Mutating a minibinder against galactoside O-acetyltransferase

The target is galactoside O-acetyltransferase from Desulfovibrio: MGPLSRLRSAWEELWIACFAWIPTPLGLALRWLAWRWLFARCGSVRFGTGLGFVGCRHMRLGDAVRLGRGCIITAGDGELVLGDRVSISPYAHVAADGGRIVMGRHVAVGPGTVLRAANHCFSRHDVPILQQGHHPGEIVIGDDVWIGANCVITPDVRIGRGAVVGAGAVVTRDVPPFTIVGGVPARPIGHRGRSRCPSRP

The starting minibinder is: GEEEREERRRRRKEVAAEIEREFDRALAKNPGKPDEVRAEFILAMLVEMVKFLEQDPSDDEMDEIFADFHRLYERLKAKYKAAQ

Modelled complex:
Amino acid sequence: MGPLSRLRSAWEELWIACFAWIPTPLGLALRWLAWRWLFARCGSVRFGTGLGFVGCRHMRLGDAVRLGRGCIITAGDGELVLGDRVSISPYAHVAADGGRIVMGRHVAVGPGTVLRAANHCFSRHDVPILQQGHHPGEIVIGDDVWIGANCVITPDVRIGRGAVVGAGAVVTRDVPPFTIVGGVPARPIGHRGRSRCPSRP
Amino acid sequence: GEEEREERRRRRKEVAAEIEREFDRALAKNPGKPDEVRAEFILAMLVEMVKFLEQDPSDDEMDEIFADFHRLYERLKAKYKAAQ
């Protein structure tokens, strides 16, 4: 990150902070108006309170996107794409830094869930891990996916269209379309379209 | 219910259309002051948006409100640029 990029990031952080904690409908409207120009693309996004962003110019946000209270959403020099009608619940951490995260349409991300597109390199034994940098990764989430609360999605994971990730799951492998996974590490536990309550996965 | 939501939707679209019409008139009346006209109407839009948000809309209805005012904002922006 060059000196000019650091100055731009600092200005973005200050501008974001000015509006982040304004409560009530006034705050919602002000954040929408004040923040929309920061992003590479910004549709009709609803911005909750206490949001943190880094690297907005590398973020593309669709229409009817909802970003919940307290989320930390970072792209750095990476790339983040949120399709239309993506809803990210409070206190999620979406980190595309050093990599890429792409979500399709109608994706719901539960509260407290962490998505991270890059891992620290750790193959060397002669330097501390924090001094080895990161290798790039990618997370791709298809349309109509529901990720439950307090999940972890690791780099290089593709979650297929219509998949469901149960609360608390740690997803380290691809999830096929319309598959329900759960656990640590996540494993298939079912498929959508079987006999179950339509309003509850 | 659904009748009330449809009525609120109708009113919201009417308000947006009125703001757009008045913006056109204001730009025509004030050809040397497009920045002041823009600022006035962005504020008017914000005020109306807040009024609709204060009516305890559902999450889906909030999405509709933001979509309608996003669309209005983009239309005002285009008209402002054309007046430069």

All structures and outcomes here are computed predictions, judged at the binding interface, rather than measurements.

What does Leu46Ile + Asp63Ser do to the binder, whose Leu46 rests on target Ala29 and whose Asp63 forms salt bridges with target Arg46 and Arg66? The mutant scores below the starting design, which remains the parent. Ile46 adds contact with target Trp32 and Leu33, but Ser63 makes only a hydrogen bond to Arg46, and binder Asp60 loses its bridge to Arg66. The lost charge pairing probably outweighs the extra packing, though the mutations are not tested separately.

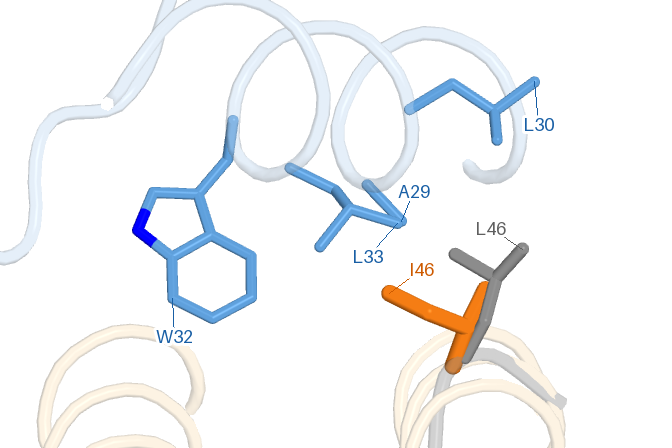
Leu46Ile is shown with the old side chain in gray, the new one in orange, and target Ala29, Leu30, Trp32 and Leu33 in blue. In every panel, a dashed line is a polar contact in that particular model; the text counts only contacts that most of the models share.

Binder Tyr73 lies against target Trp32, Leu33 and Arg36. What happens when Tyr73Phe removes its hydroxyl? Predicted affinity is essentially unchanged, and the parent keeps tyrosine. Phenylalanine meets the same residues, suggesting that the ring does the work.

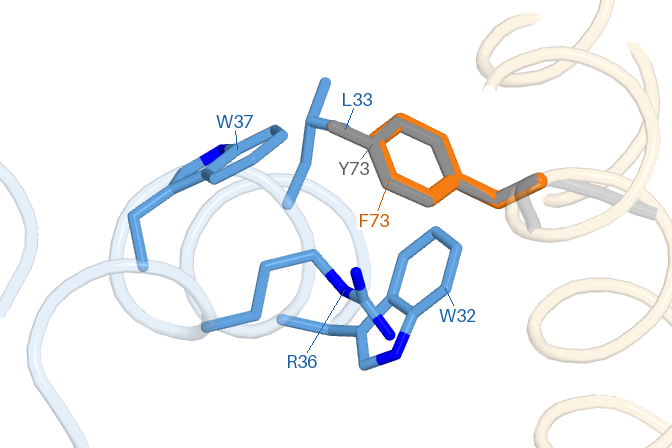
Tyr73Phe is shown beside target Trp32, Leu33, Arg36 and Trp37.

Binder His70 touches target Gly43 and Ser44 and hydrogen-bonds to target Arg36, which also pairs with binder Glu74. How does His70Met + Glu74Val fare? It scores far below the parent and is dropped. Met70 fits against target Trp32, Gly43 and Ser44, while Val74 makes no lasting contact. The likely cost is leaving the charged Arg36 without these polar partners, although this mutant cannot show which matters more.

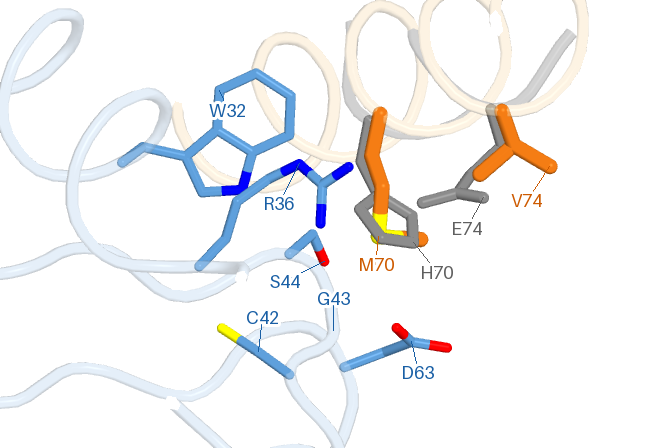
His70Met + Glu74Val is shown with target Trp32, Arg36, Gly43 and Ser44.

What follows from Leu53Tyr + His70Val, which replaces the binder's leucine on target Pro25 and its histidine bonded to target Arg36? Predicted affinity is lower, so the parent stands. Tyr53 touches target Thr24 and Pro25, and Val70 touches target Trp32 and Ser44 without the hydrogen bond. Binder Phe66 gains contacts, but binder Ile42 leaves target Leu33, and binder Met45 and Met49 leave Trp32. Either the missing bond or the rearranged packing could be responsible.

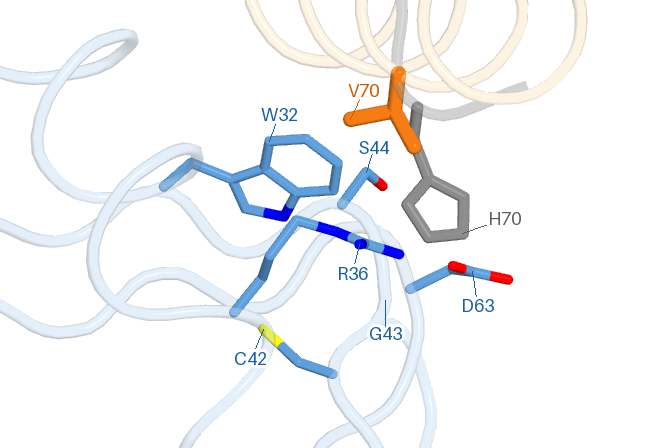
His70Val is shown with target Trp32, Arg36, Gly43 and Ser44.

Binder Ala67, on the third helix, only grazes target Ser44. What does Ala67Ile change? This mutant comes out ahead in the prediction and becomes the parent. Isoleucine reaches target Ala64 and Arg85 as well as Ser44, all lightly. It may fill spare room beside these loops, though such faint contacts explain little.

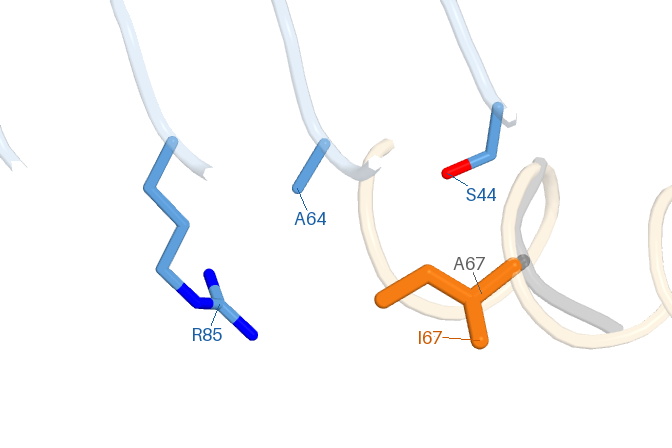
Ala67Ile is shown near target Ser44, Ala64 and Arg85.

In this parent, binder Phe66 sits against target Leu28, Trp32, Ser44 and Arg46. How does Phe66Met compare? It scores above the parent and is carried forward. Met66 holds on to just Trp32 and Arg46, so broader contact is not the explanation. A flexible hydrophobic chain may fit between the target's helix and strand more comfortably than a rigid ring.

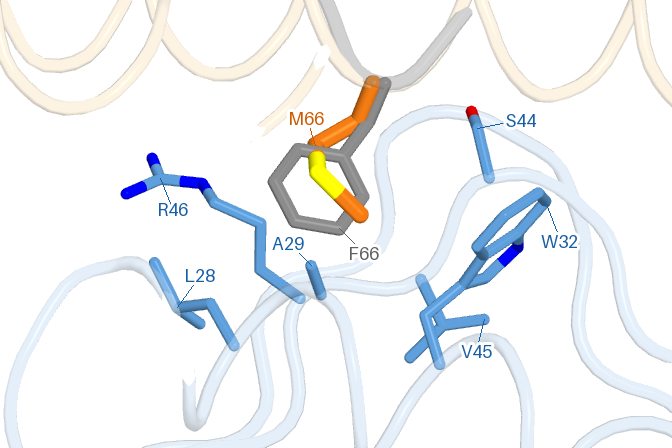
Phe66Met is shown among target Leu28, Trp32, Ser44 and Arg46.

Binder His70 now touches target Trp32, Gly43 and Ser44 while bonding to target Arg36. What is the effect of His70Leu alone? Predicted affinity is far lower, and histidine stays. Leucine packs against the same neighbours but cannot form the hydrogen bond, and binder Met45 loses contact with Trp32. Together with the methionine and valine mutants, this suggests that position 70 needs a polar partner for Arg36.

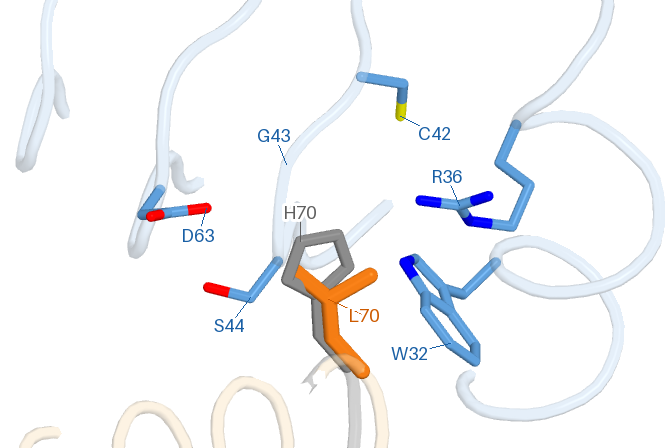
His70Leu is shown with target Trp32, Arg36, Gly43 and Ser44.

Binder Glu18, on the first helix, has no persistent contact with the target. Where does Glu18Gln place? It scores level with the parent and is not kept. Gln18 also stays clear of the target, though binder Met66 picks up target Ser44. This charge is probably too distant to matter.

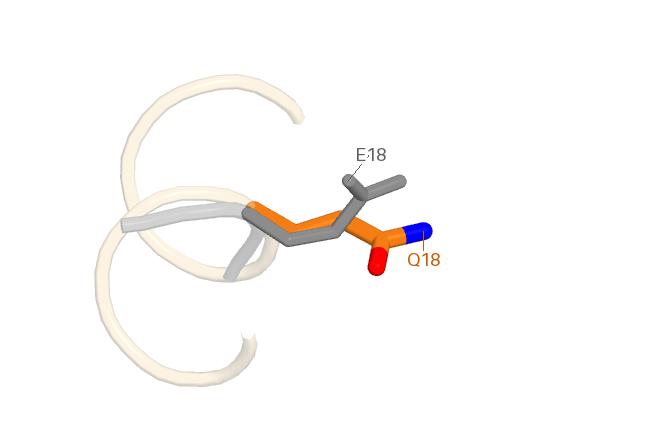
Glu18Gln is shown with no target residue near enough to draw.

Binder Met62 leans on target Arg46. What comes of placing a negative charge there with Met62Asp? The mutant comes out behind in the prediction and is set aside. Asp62 keeps the contact and adds a salt bridge to Arg46, and binder Lys77 no longer sits near the like charge of target Arg36, so the contacts do not explain the result. Perhaps Arg46, already paired with binder Asp59 and Asp63, gains more from methionine's nonpolar cover than from another acid.

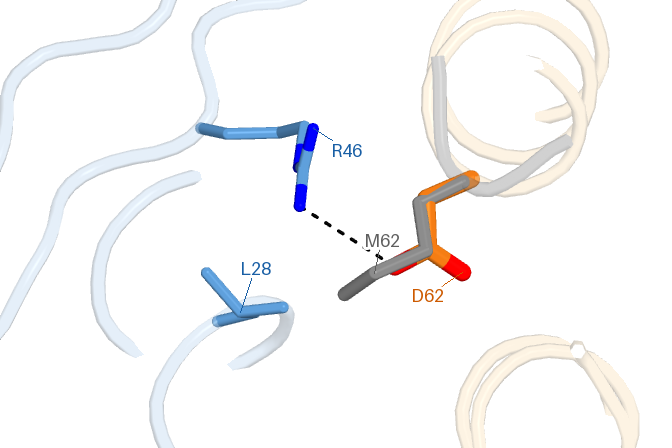
Met62Asp is shown beside target Leu28 and Arg46.

Binder Ile42 contacts target Leu33, and binder Met66 contacts target Trp32 and Arg46. How does Ile42Asn + Met66Ala turn out? It scores far below the parent, which is retained. The binder cannot be placed reliably on the target, so no new contacts can be read. Removing hydrophobic surface from two helices plausibly undermines docking, but neither mutation can be blamed alone.

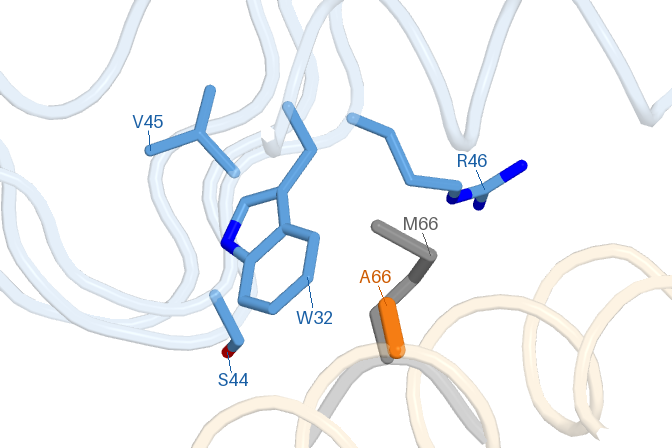
Met66Ala, laid onto the parent's pose, is shown with target Trp32, Ser44, Val45 and Arg46.

What about Met49Ile, where the binder's methionine spans target Ala29 and Trp32? The prediction is about even, and Met49 remains. Isoleucine reaches the same residues, with some added packing nearby, such as binder Leu46 on target Leu33. Either hydrophobic shape appears to serve.

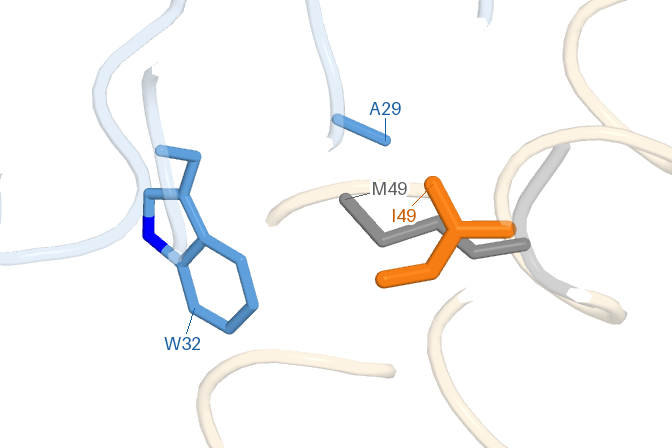
Met49Ile is shown against target Ala29 and Trp32.

Binder Leu53 covers target Pro25. What happens when Leu53Val shortens it? The mutant comes out far behind in the prediction and is discarded. Val53 touches both Pro25 and target Leu28, but binder Met66 loses target Arg46 and binder His70 loses target Trp32. The short, branched side chain may shift how the binder sits, and valine is generally less suited to a helix than leucine.

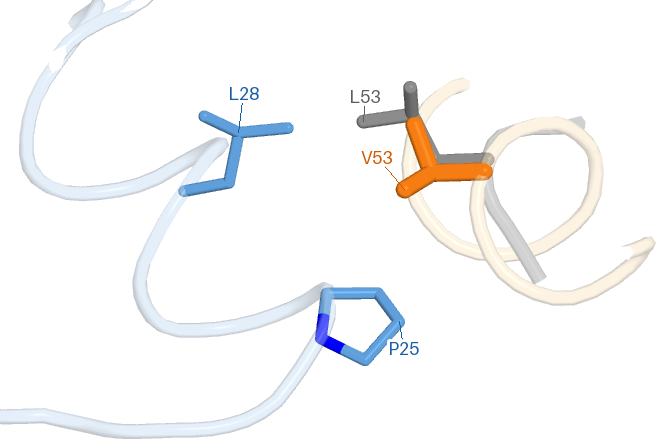
Leu53Val is shown beside target Pro25 and Leu28.

Binder Glu54 also touches target Pro25, while binder Tyr73 lies on target Trp32, Leu33 and Arg36. What does Glu54Val + Tyr73Trp yield? Predicted affinity is lower, and neither mutation is kept. Both new residues keep the old partners and binder Leu46 gains Leu33, but binder Ile42 and Met45 lose Leu33 and Trp32, respectively. The larger ring may crowd its neighbours, though Val54 could also contribute.

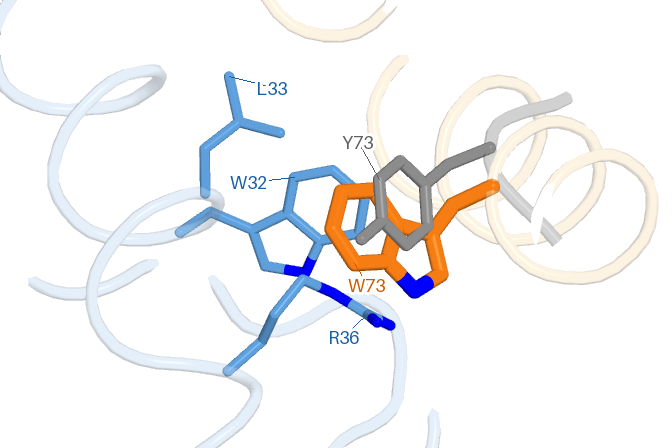
Tyr73Trp is shown with target Trp32, Leu33 and Arg36.

Binder Asp60 and Glu74 form salt bridges with target Arg66 and Arg36, respectively. How does Asp60Ile + Glu74Met compare? It scores about the same as the parent, which stays in place. Ile60 makes no stable contact, and Met74 only brushes Arg36. These bridges seem dispensable, perhaps because each arginine has other partners. That also points toward His70Met as the likelier cause of the earlier drop with Glu74Val.

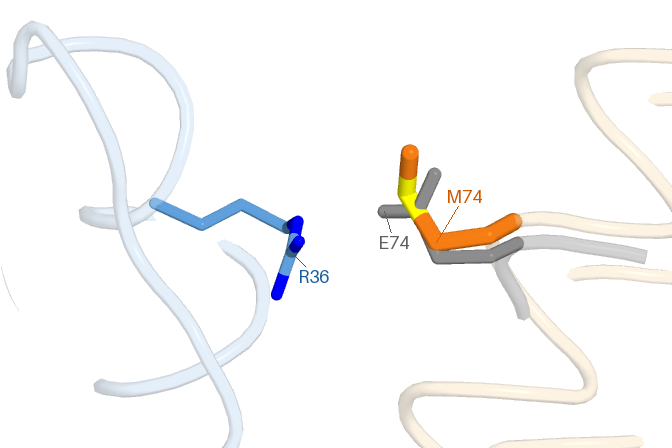
Glu74Met is shown near target Arg36.

Binder Met45 rests against target Trp32. What does an aromatic ring do there, in Met45Tyr? Predicted affinity is far lower, so methionine stays. Tyr45 still meets Trp32, but binder Ile42, Met49 and Met66 lose target Leu33, Trp32 and Arg46, respectively. The stiff, bulky ring probably disturbs the surrounding fit.

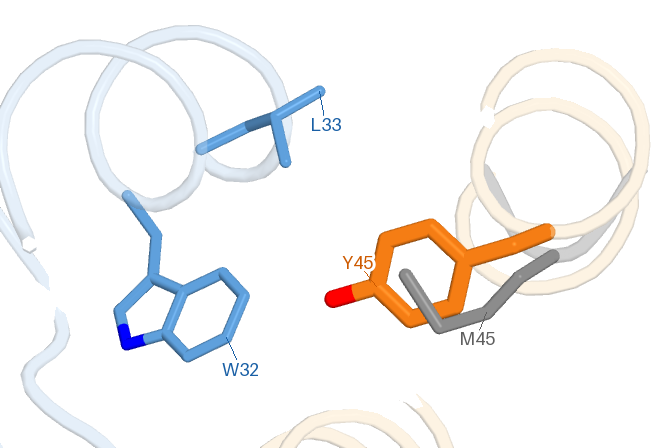
Met45Tyr is shown beside target Trp32 and Leu33.

Binder Ile42 touches target Leu33, and binder His70 bonds to target Arg36 while touching target Trp32, Gly43 and Ser44. What results from Ile42Leu + His70Asn? The mutant scores above the parent, and both mutations are adopted. Leu42 only skims Leu33, Asn70 keeps histidine's contacts including the hydrogen bond, and binder Met66 gains Ser44. A compact amide may supply that bond with an easier fit, but the gain belongs to the pair, since neither mutation is tested alone.

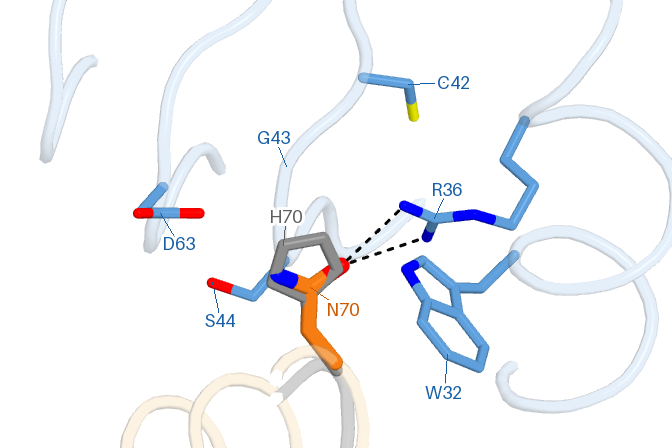
His70Asn is shown with target Trp32, Arg36, Gly43 and Ser44.

The best design carries Ile42Leu + Phe66Met + Ala67Ile + His70Asn. It scores far above the start and has a confidently predicted interface. Its sequence is: GEEEREERRRRRKEVAAEIEREFDRALAKNPGKPDEVRAEFLLAMLVEMVKFLEQDPSDDEMDEIMIDFNRLYERLKAKYKAAQ

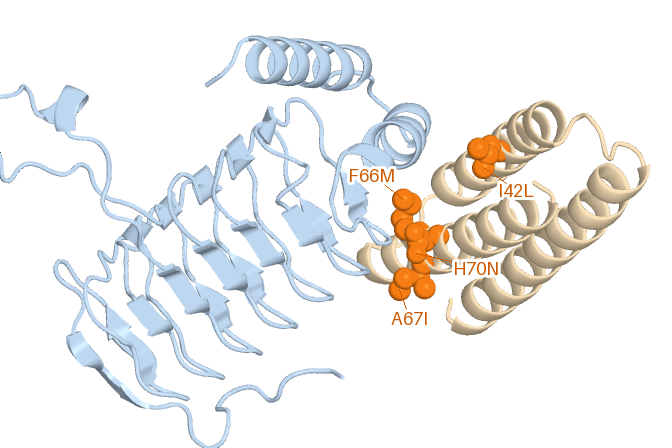
The final complex is shown with the target in pale blue, the binder in pale orange and the side chains changed from the start as orange spheres.

Against this target, the predictions favor a closely fitted hydrophobic face with particular polar partners beside it. On the binder's second helix, Met45, Leu46, Met49, Val50 and Leu53 cover the target's helical surface from Pro25 to Trp32. Position 49 accepts isoleucine, but tyrosine at 45 and valine at 53 are strongly disfavored. On the third helix, the predictions favor methionine over aspartate at 62, methionine over phenylalanine at 66, isoleucine over alanine at 67, and a tyrosine or phenylalanine ring at 73.

They also favor a residue at binder position 70 that can hydrogen-bond to target Arg36, such as asparagine or histidine. Binder Asp59 and Asp63 pair with target Arg46 and Arg66 and look worth keeping, although Asp59 is untested and Asp63 changes only alongside another mutation. The acids at binder positions 60 and 74 appear optional. The changes to avoid are a nonpolar residue at 70, stripping hydrophobic side chains from 42 and 66 together, and gaining a local contact at the expense of the packing around target Trp32 and Arg46.